The binder covers a helical surface on a DUF3194 domain-containing protein from a Candidatus Bathyarchaeota archaeon, where glutamates lie among leucines and a tyrosine. The binder is a nanobody, and numbering runs sequentially along each chain.

Target sequence: MEKSLPELTPERLEEICLLAEEAARNYVLSRFPAKRVENLNVIVETSVEEQLNITVEVELTLSPLMREADAKKVADEAVKHAFAEVEKYLRELK

Starting nanobody: QVQLVESGGGLVQPGRSLRLSCAASGYGGSIPIMAWYRQAPGKQRELVASILYTGSPNYADSVKGRFTISRDNGKNTVYLQMNSLKPEDTAVYYCNVRFRDYWGQGTQVTVSS

At the outset, the binder's CDR1 loop lies against target Glu15, Leu18, Leu19, Glu22 and Tyr89. CDR2 reaches from Glu22 and Asn26 across to the stretch from Glu85 to Leu93, while CDR3 meets Glu14, Leu18 and Glu22. Each step alters the parent sequence, the best design up to that point. All structures and effects described here are computed predictions about the interface, and none is measured.

## Step 1: Gly28Leu and Ser56Arg

With Gly28Leu in CDR1 and Ser56Arg in CDR2, predicted affinity is much lower. In the parent, Gly28 only grazes target Glu15, and Ser56 hydrogen-bonds to target Glu85. Both replacements add bulk, but the variant cannot be placed reliably, and neither can be singled out.

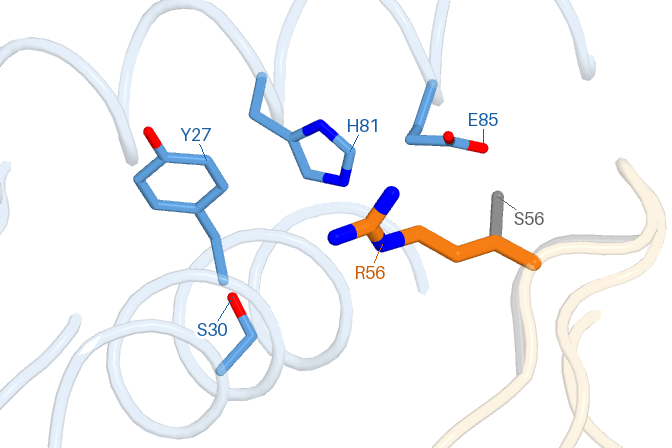
Ser56Arg overlaid on the parent's pose near target His81 and Glu85, with the old side chain gray, the new one orange and target residues blue. These views use one predicted model apiece and draw its polar contacts as dashes; the description keeps to bonds found in a majority of the models.

## Step 2: Ser30Asn and Arg100Pro

Together, Ser30Asn in CDR1 and Arg100Pro in CDR3 are predicted to be very harmful. Ser30 brushes target Glu15, Tyr89 and Leu93, while Arg100 forms a salt bridge with target Glu14. Proline removes that charge and constrains the backbone, though the uncertain pose and paired substitutions leave the cause open.

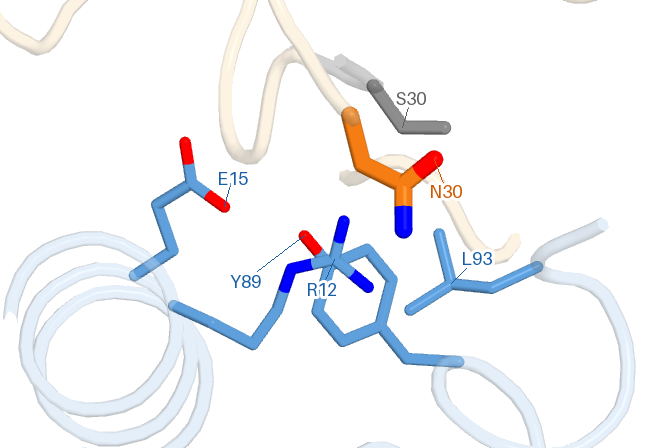
Ser30Asn overlaid on the parent's pose near target Arg12, Glu15, Tyr89 and Leu93.

## Step 3: Leu52Arg

Leu52Arg in CDR2 lowers predicted affinity sharply. The leucine rests against target Glu22, Ala23 and Glu85, and no dependable pose emerges with arginine. Despite the nearby acids, this site may favor a close nonpolar fit over a long, charged side chain.

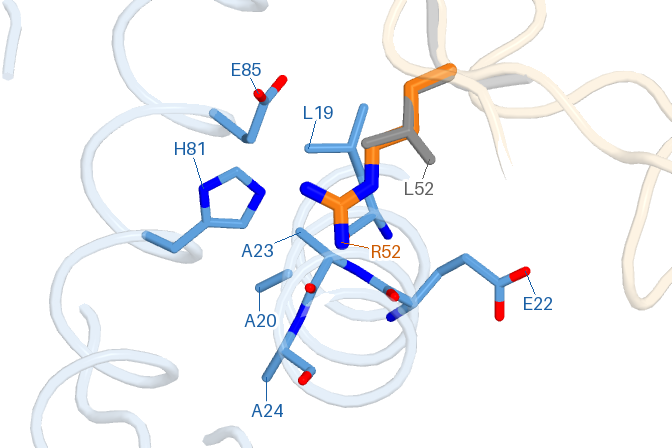
Leu52Arg overlaid on the parent's pose among target Leu19, Glu22, Ala23 and Glu85.

## Step 4: Pro32Gln and Tyr53Leu

Predicted affinity is far lower with Pro32Gln in CDR1 and Tyr53Leu in CDR2. Pro32 lies against target Glu15, Leu19 and Tyr89, and Tyr53 against target Tyr89, Glu92 and Leu93. Losing either ring could disturb this packing, but the variant's position is too uncertain to tell.

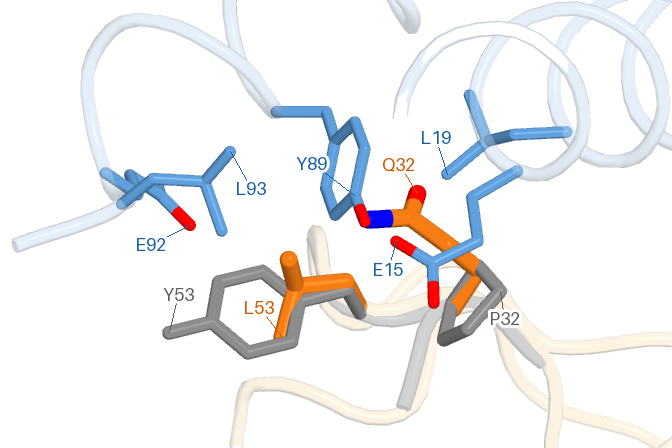
Pro32Gln and Tyr53Leu overlaid on the parent's pose near target Leu19, Tyr89 and Leu93.

## Step 5: Tyr27Phe

Tyr27Phe in CDR1 is predicted to be harmless, though it brings no gain and is not kept. The hydrogen bond to target Glu15 disappears, and phenylalanine makes no lasting contact. Elsewhere, binder Ser30 gains a hydrogen bond to target Tyr89, and binder Phe99 trades packing against Glu22 for Glu14. The tyrosine's bond appears dispensable.

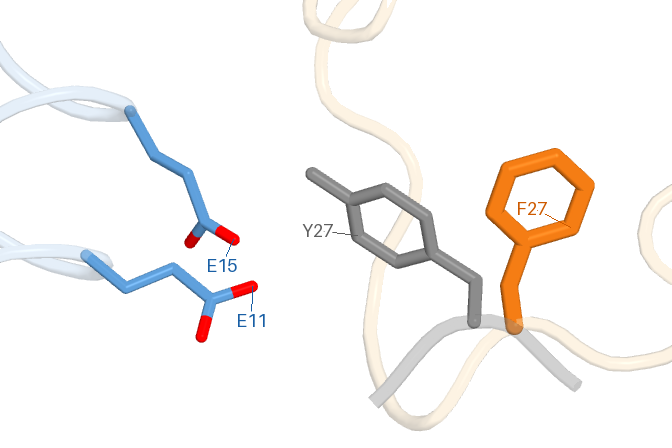
Tyr27Phe beside target Glu11 and Glu15.

## Step 6: Arg98Phe

Arg98Phe in CDR3 leaves predicted affinity about the same, so the parent stays. A salt bridge with target Glu22 becomes packing against that residue, and binder Leu52 loses touch with target Glu85. Ring packing may compensate for the missing charge pair.

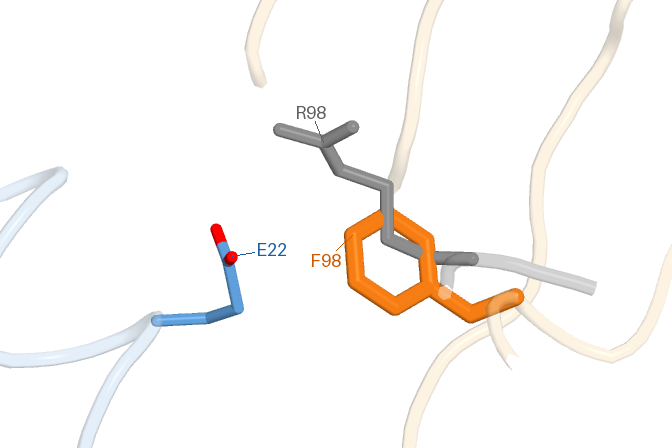
Arg98Phe beside target Glu22.

## Step 7: Tyr53Lys

Tyr53Lys in CDR2 is predicted to be strongly harmful, and the resulting pose is unreliable. Lysine could in principle pair with target Glu92, but it probably cannot replace the broad ring that also covers target Tyr89 and Leu93.

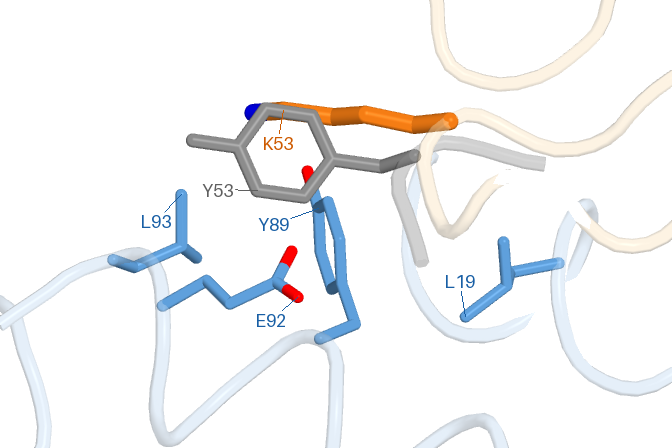
Tyr53Lys near target Leu19, Tyr89, Glu92 and Leu93.

## Step 8: Ser50Ala

Predicted affinity is lower with Ser50Ala in CDR2. Alanine lacks the hydroxyl that hydrogen-bonds to target Glu22, which suggests that a small polar group suits this spot. With the variant's placement in doubt, that explanation is tentative.

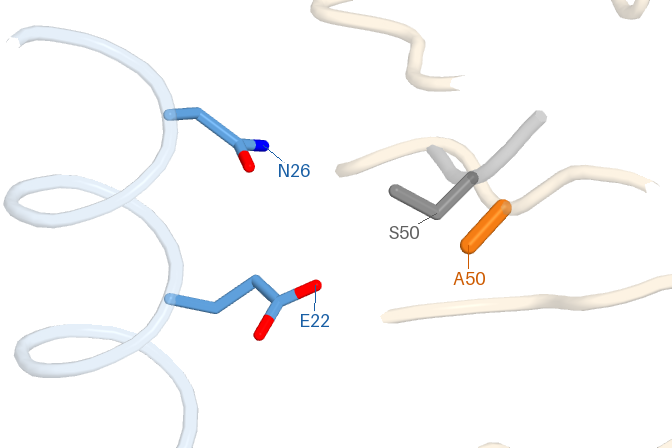
Ser50Ala near target Glu22 and Asn26.

## Step 9: Arg100His

Arg100His in CDR3 is predicted to be harmful. Histidine is shorter and mostly uncharged at neutral pH, making it a likely poor substitute in the salt bridge with target Glu14. The model settles on no clear pose to confirm this.

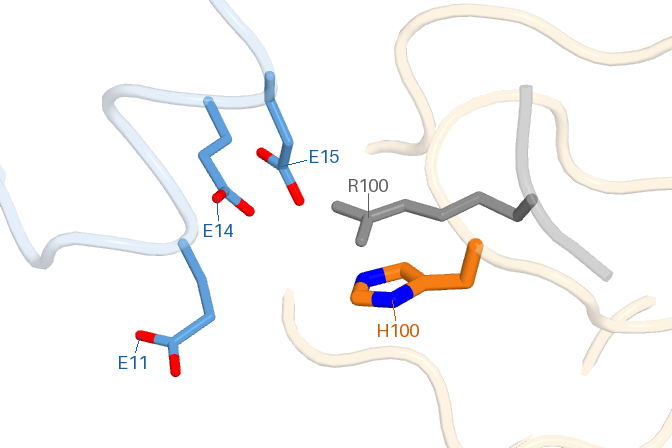
Arg100His near target Glu11, Glu14 and Glu15.

## Step 10: Ser30Lys

With Ser30Lys in CDR1, predicted affinity is essentially unchanged, and the parent is retained. Where serine makes only glancing contacts, lysine lies against target Leu93 and forms a backbone hydrogen bond with target Tyr89. Binder Pro32 meanwhile loses its packing against target Leu19, perhaps offsetting the gain.

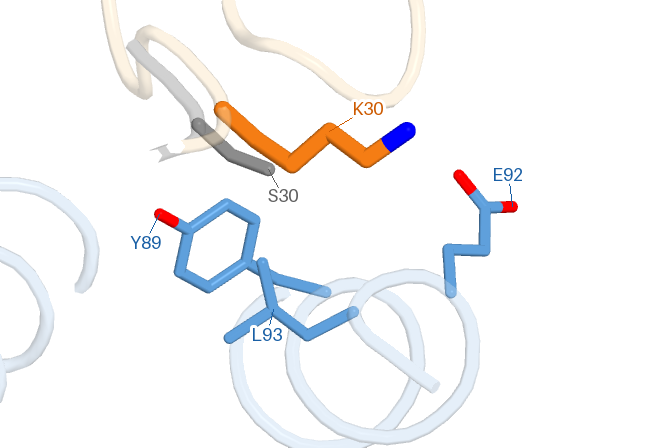
Ser30Lys beside target Tyr89, Glu92 and Leu93.

## Step 11: Leu52Tyr and Tyr53Glu

The CDR2 pair Leu52Tyr and Tyr53Glu gives much lower predicted affinity, with no trustworthy pose. Tyrosine may crowd the leucine's site by target Glu22 and Ala23, while glutamate replaces a ring with a negative charge near target Glu92. Either could be responsible.

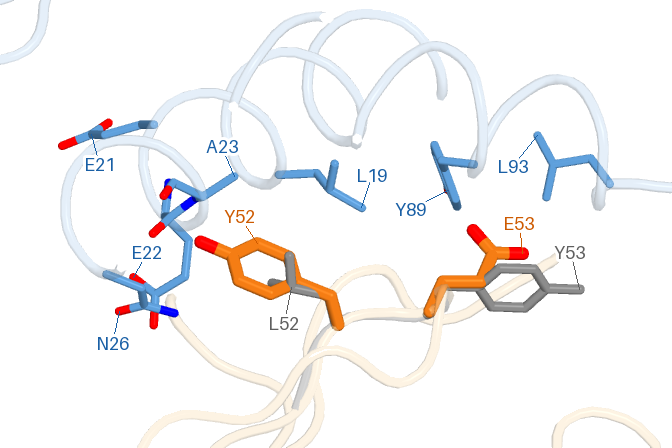
Leu52Tyr and Tyr53Glu overlaid on the parent's pose near target Glu22, Ala23, Tyr89 and Leu93.

## Step 12: Ser30Gly

Ser30Gly in CDR1 is predicted to be helpful and enters the parent sequence. The serine's faint contacts give way to backbone hydrogen bonds with target Arg12 and Tyr89. Since lysine is tolerated here, simple crowding is an unlikely explanation. Glycine's flexibility may instead let the backbone reach both partners.

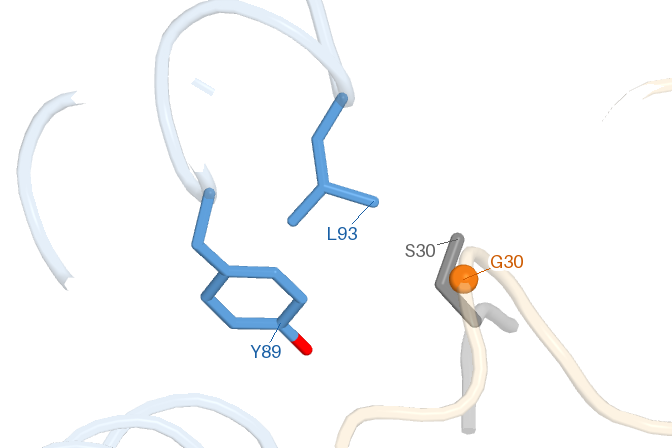
Ser30Gly beside target Tyr89 and Leu93.

## Step 13: Tyr53Arg

Tyr53Arg in CDR2 makes predicted affinity far lower. Arginine lies against target Glu92 and forms a salt bridge with it, but gives up the tyrosine's packing against target Tyr89 and Leu93. As the lysine variant suggests too, aromatic coverage seems worth more here than complementary charge.

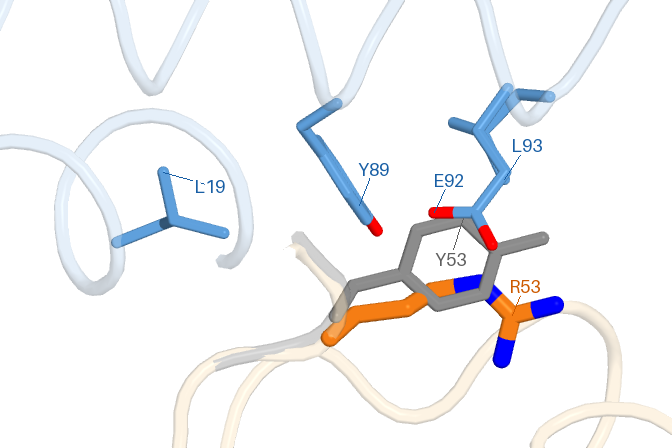
Tyr53Arg near target Tyr89, Glu92 and Leu93.

## Step 14: Gly30Gln and Ile33Phe

In CDR1, Gly30Gln with Ile33Phe is predicted to be very harmful. Glutamine may disturb the backbone bonds to target Arg12 and Tyr89, and phenylalanine may fit poorly where isoleucine meets target Leu18 and Glu22. The pose is uncertain, and the two effects cannot be separated.

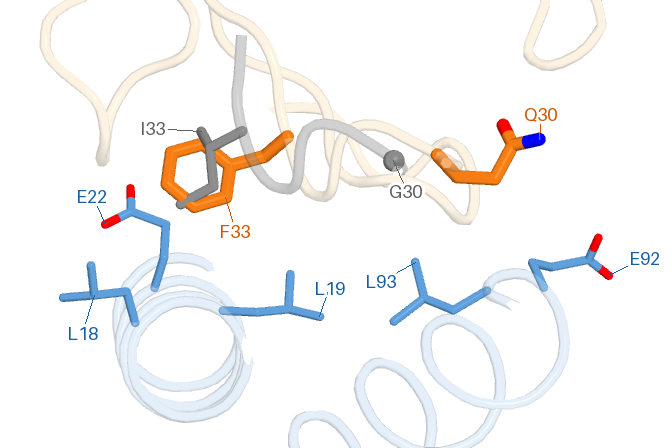
Gly30Gln and Ile33Phe near target Leu18, Leu19, Glu22 and Leu93.

## Step 15: Ser56Lys

Predicted affinity drops steeply with Ser56Lys in CDR2, and the binder has no well-defined placement. Serine's short hydrogen bond to target Glu85 may leave little room for a long basic side chain, a reading that also fits the arginine in step 1.

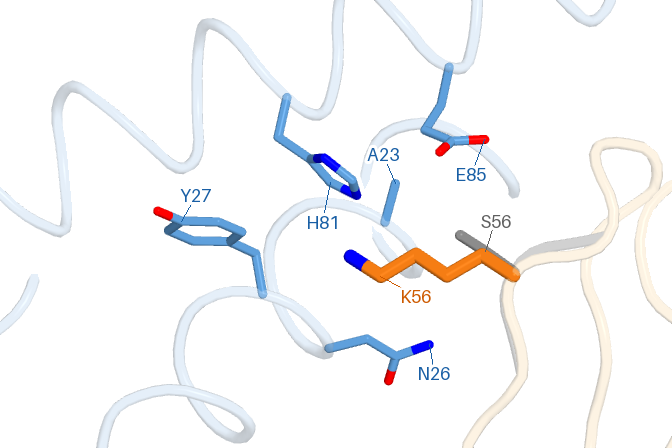
Ser56Lys overlaid on the parent's pose near target Asn26, His81 and Glu85.

## Step 16: Phe99Tyr and Arg100Lys

Predicted affinity is higher with Phe99Tyr and Arg100Lys in CDR3, and both are carried forward. In the current parent, Phe99 rests only on target Leu18. Tyrosine keeps that contact and adds packing and a hydrogen bond with target Glu22. Arg100 bridges to target Glu14 and Glu15, whereas lysine keeps only Glu14. The new hydroxyl and retained charge plausibly suit this acidic patch, but neither substitution is tested alone.

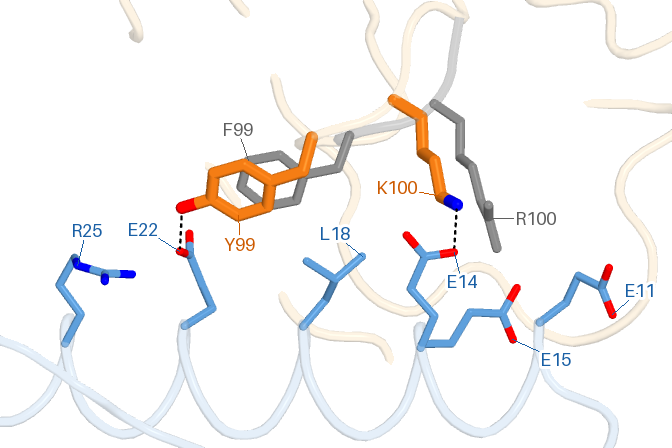
Phe99Tyr and Arg100Lys beside target Glu14, Glu15, Leu18 and Glu22.

## Step 17: Tyr27Leu

Tyr27Leu in CDR1 raises predicted affinity and joins the parent sequence. The tyrosine's hydrogen bond and packing with target Glu15 vanish, and leucine has no consistent target contact. Binder Tyr99 now lies against Glu15 but loses both interactions with Glu22, and binder Lys100 loses its salt bridge to Glu14. These contacts do not explain the improvement.

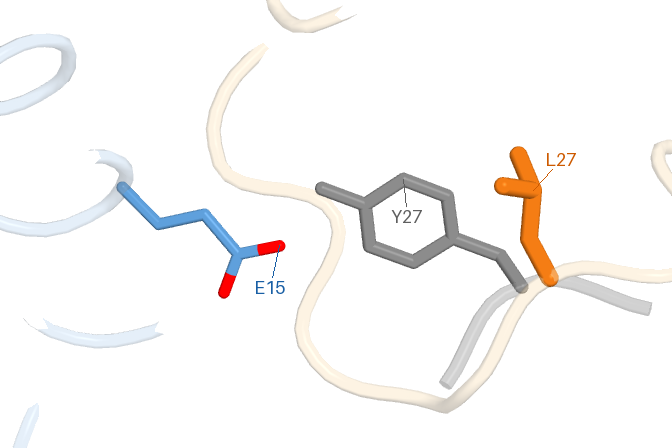
Tyr27Leu near target Glu15.

## Step 18: Leu52Val

Leu52Val in CDR2 is predicted to be strongly harmful. Leucine now touches target Leu19, Glu22, Ala23 and Glu85, but the shorter valine reaches only the first two. Binder Tyr53 also loses target Leu93, and binder Ser56 loses its bond to Glu85. New hydrogen bonds, from binder Ser50 to Glu22 and a backbone one from Ser56 to Asn26, do not compensate, nor does a salt bridge from binder Lys100 to Glu11. Leucine's length seems to keep CDR2 seated across the site.

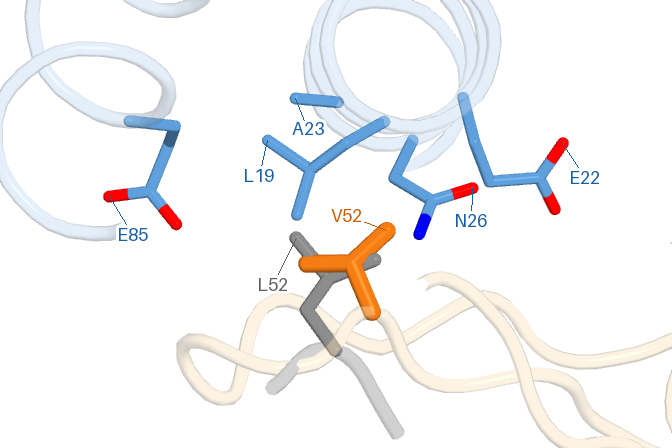
Leu52Val among target Leu19, Glu22, Ala23 and Glu85.

## What the target wants from a binder

The best design is the parent from step 17, carrying Tyr27Leu, Ser30Gly, Phe99Tyr and Arg100Lys. Its predicted affinity is much higher than the starting nanobody's, and its interface is modelled with confidence.

Final nanobody: QVQLVESGGGLVQPGRSLRLSCAASGLGGGIPIMAWYRQAPGKQRELVASILYTGSPNYADSVKGRFTISRDNGKNTVYLQMNSLKPEDTAVYYCNVRYKDYWGQGTQVTVSS

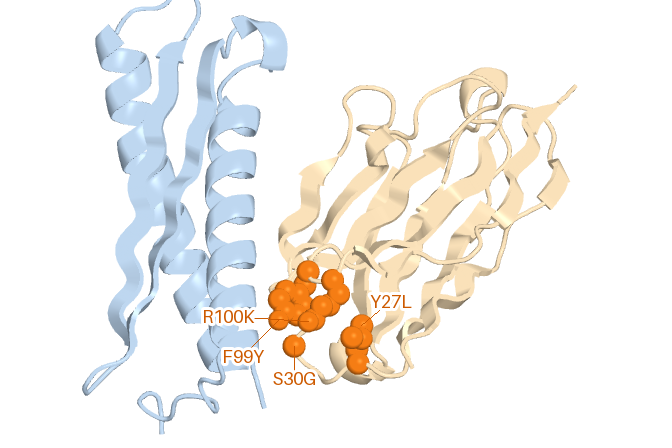
The final complex, with the target pale blue, the binder pale orange and side chains that differ from the start as orange spheres.

The predictions favor preserving CDR2. Binder position 52 suits leucine, fitted against target Leu19, Glu22, Ala23 and Glu85, and position 53 suits tyrosine, spread over target Tyr89, Glu92 and Leu93. Small hydroxyl side chains at binder positions 54 and 56 hydrogen-bond to target Glu85, although Thr54 is never varied. Serine is preferred to alanine at binder position 50, even though its bond is absent from the final model.

In CDR1, the predictions favor glycine at 30, for backbone bonds to target Arg12 and Tyr89, and leucine at 27, for reasons that remain unclear. Binder Pro32 and Ile33 cover target Leu19 and Leu18, but neither is changed alone. In CDR3, Arg98 pairs with target Glu22, though phenylalanine does about as well. Tyr99 packs against target Glu15 and Leu18 and is favored together with Lys100. Position 100 seems to prefer a long basic residue, although its salt bridge does not persist.

Above all, the predictions argue against adding positive charge simply because the surface is acidic: basic residues at binder positions 52, 53 and 56 are each predicted to be very harmful. Shortening Leu52 and giving up the Tyr53 ring are likewise best avoided.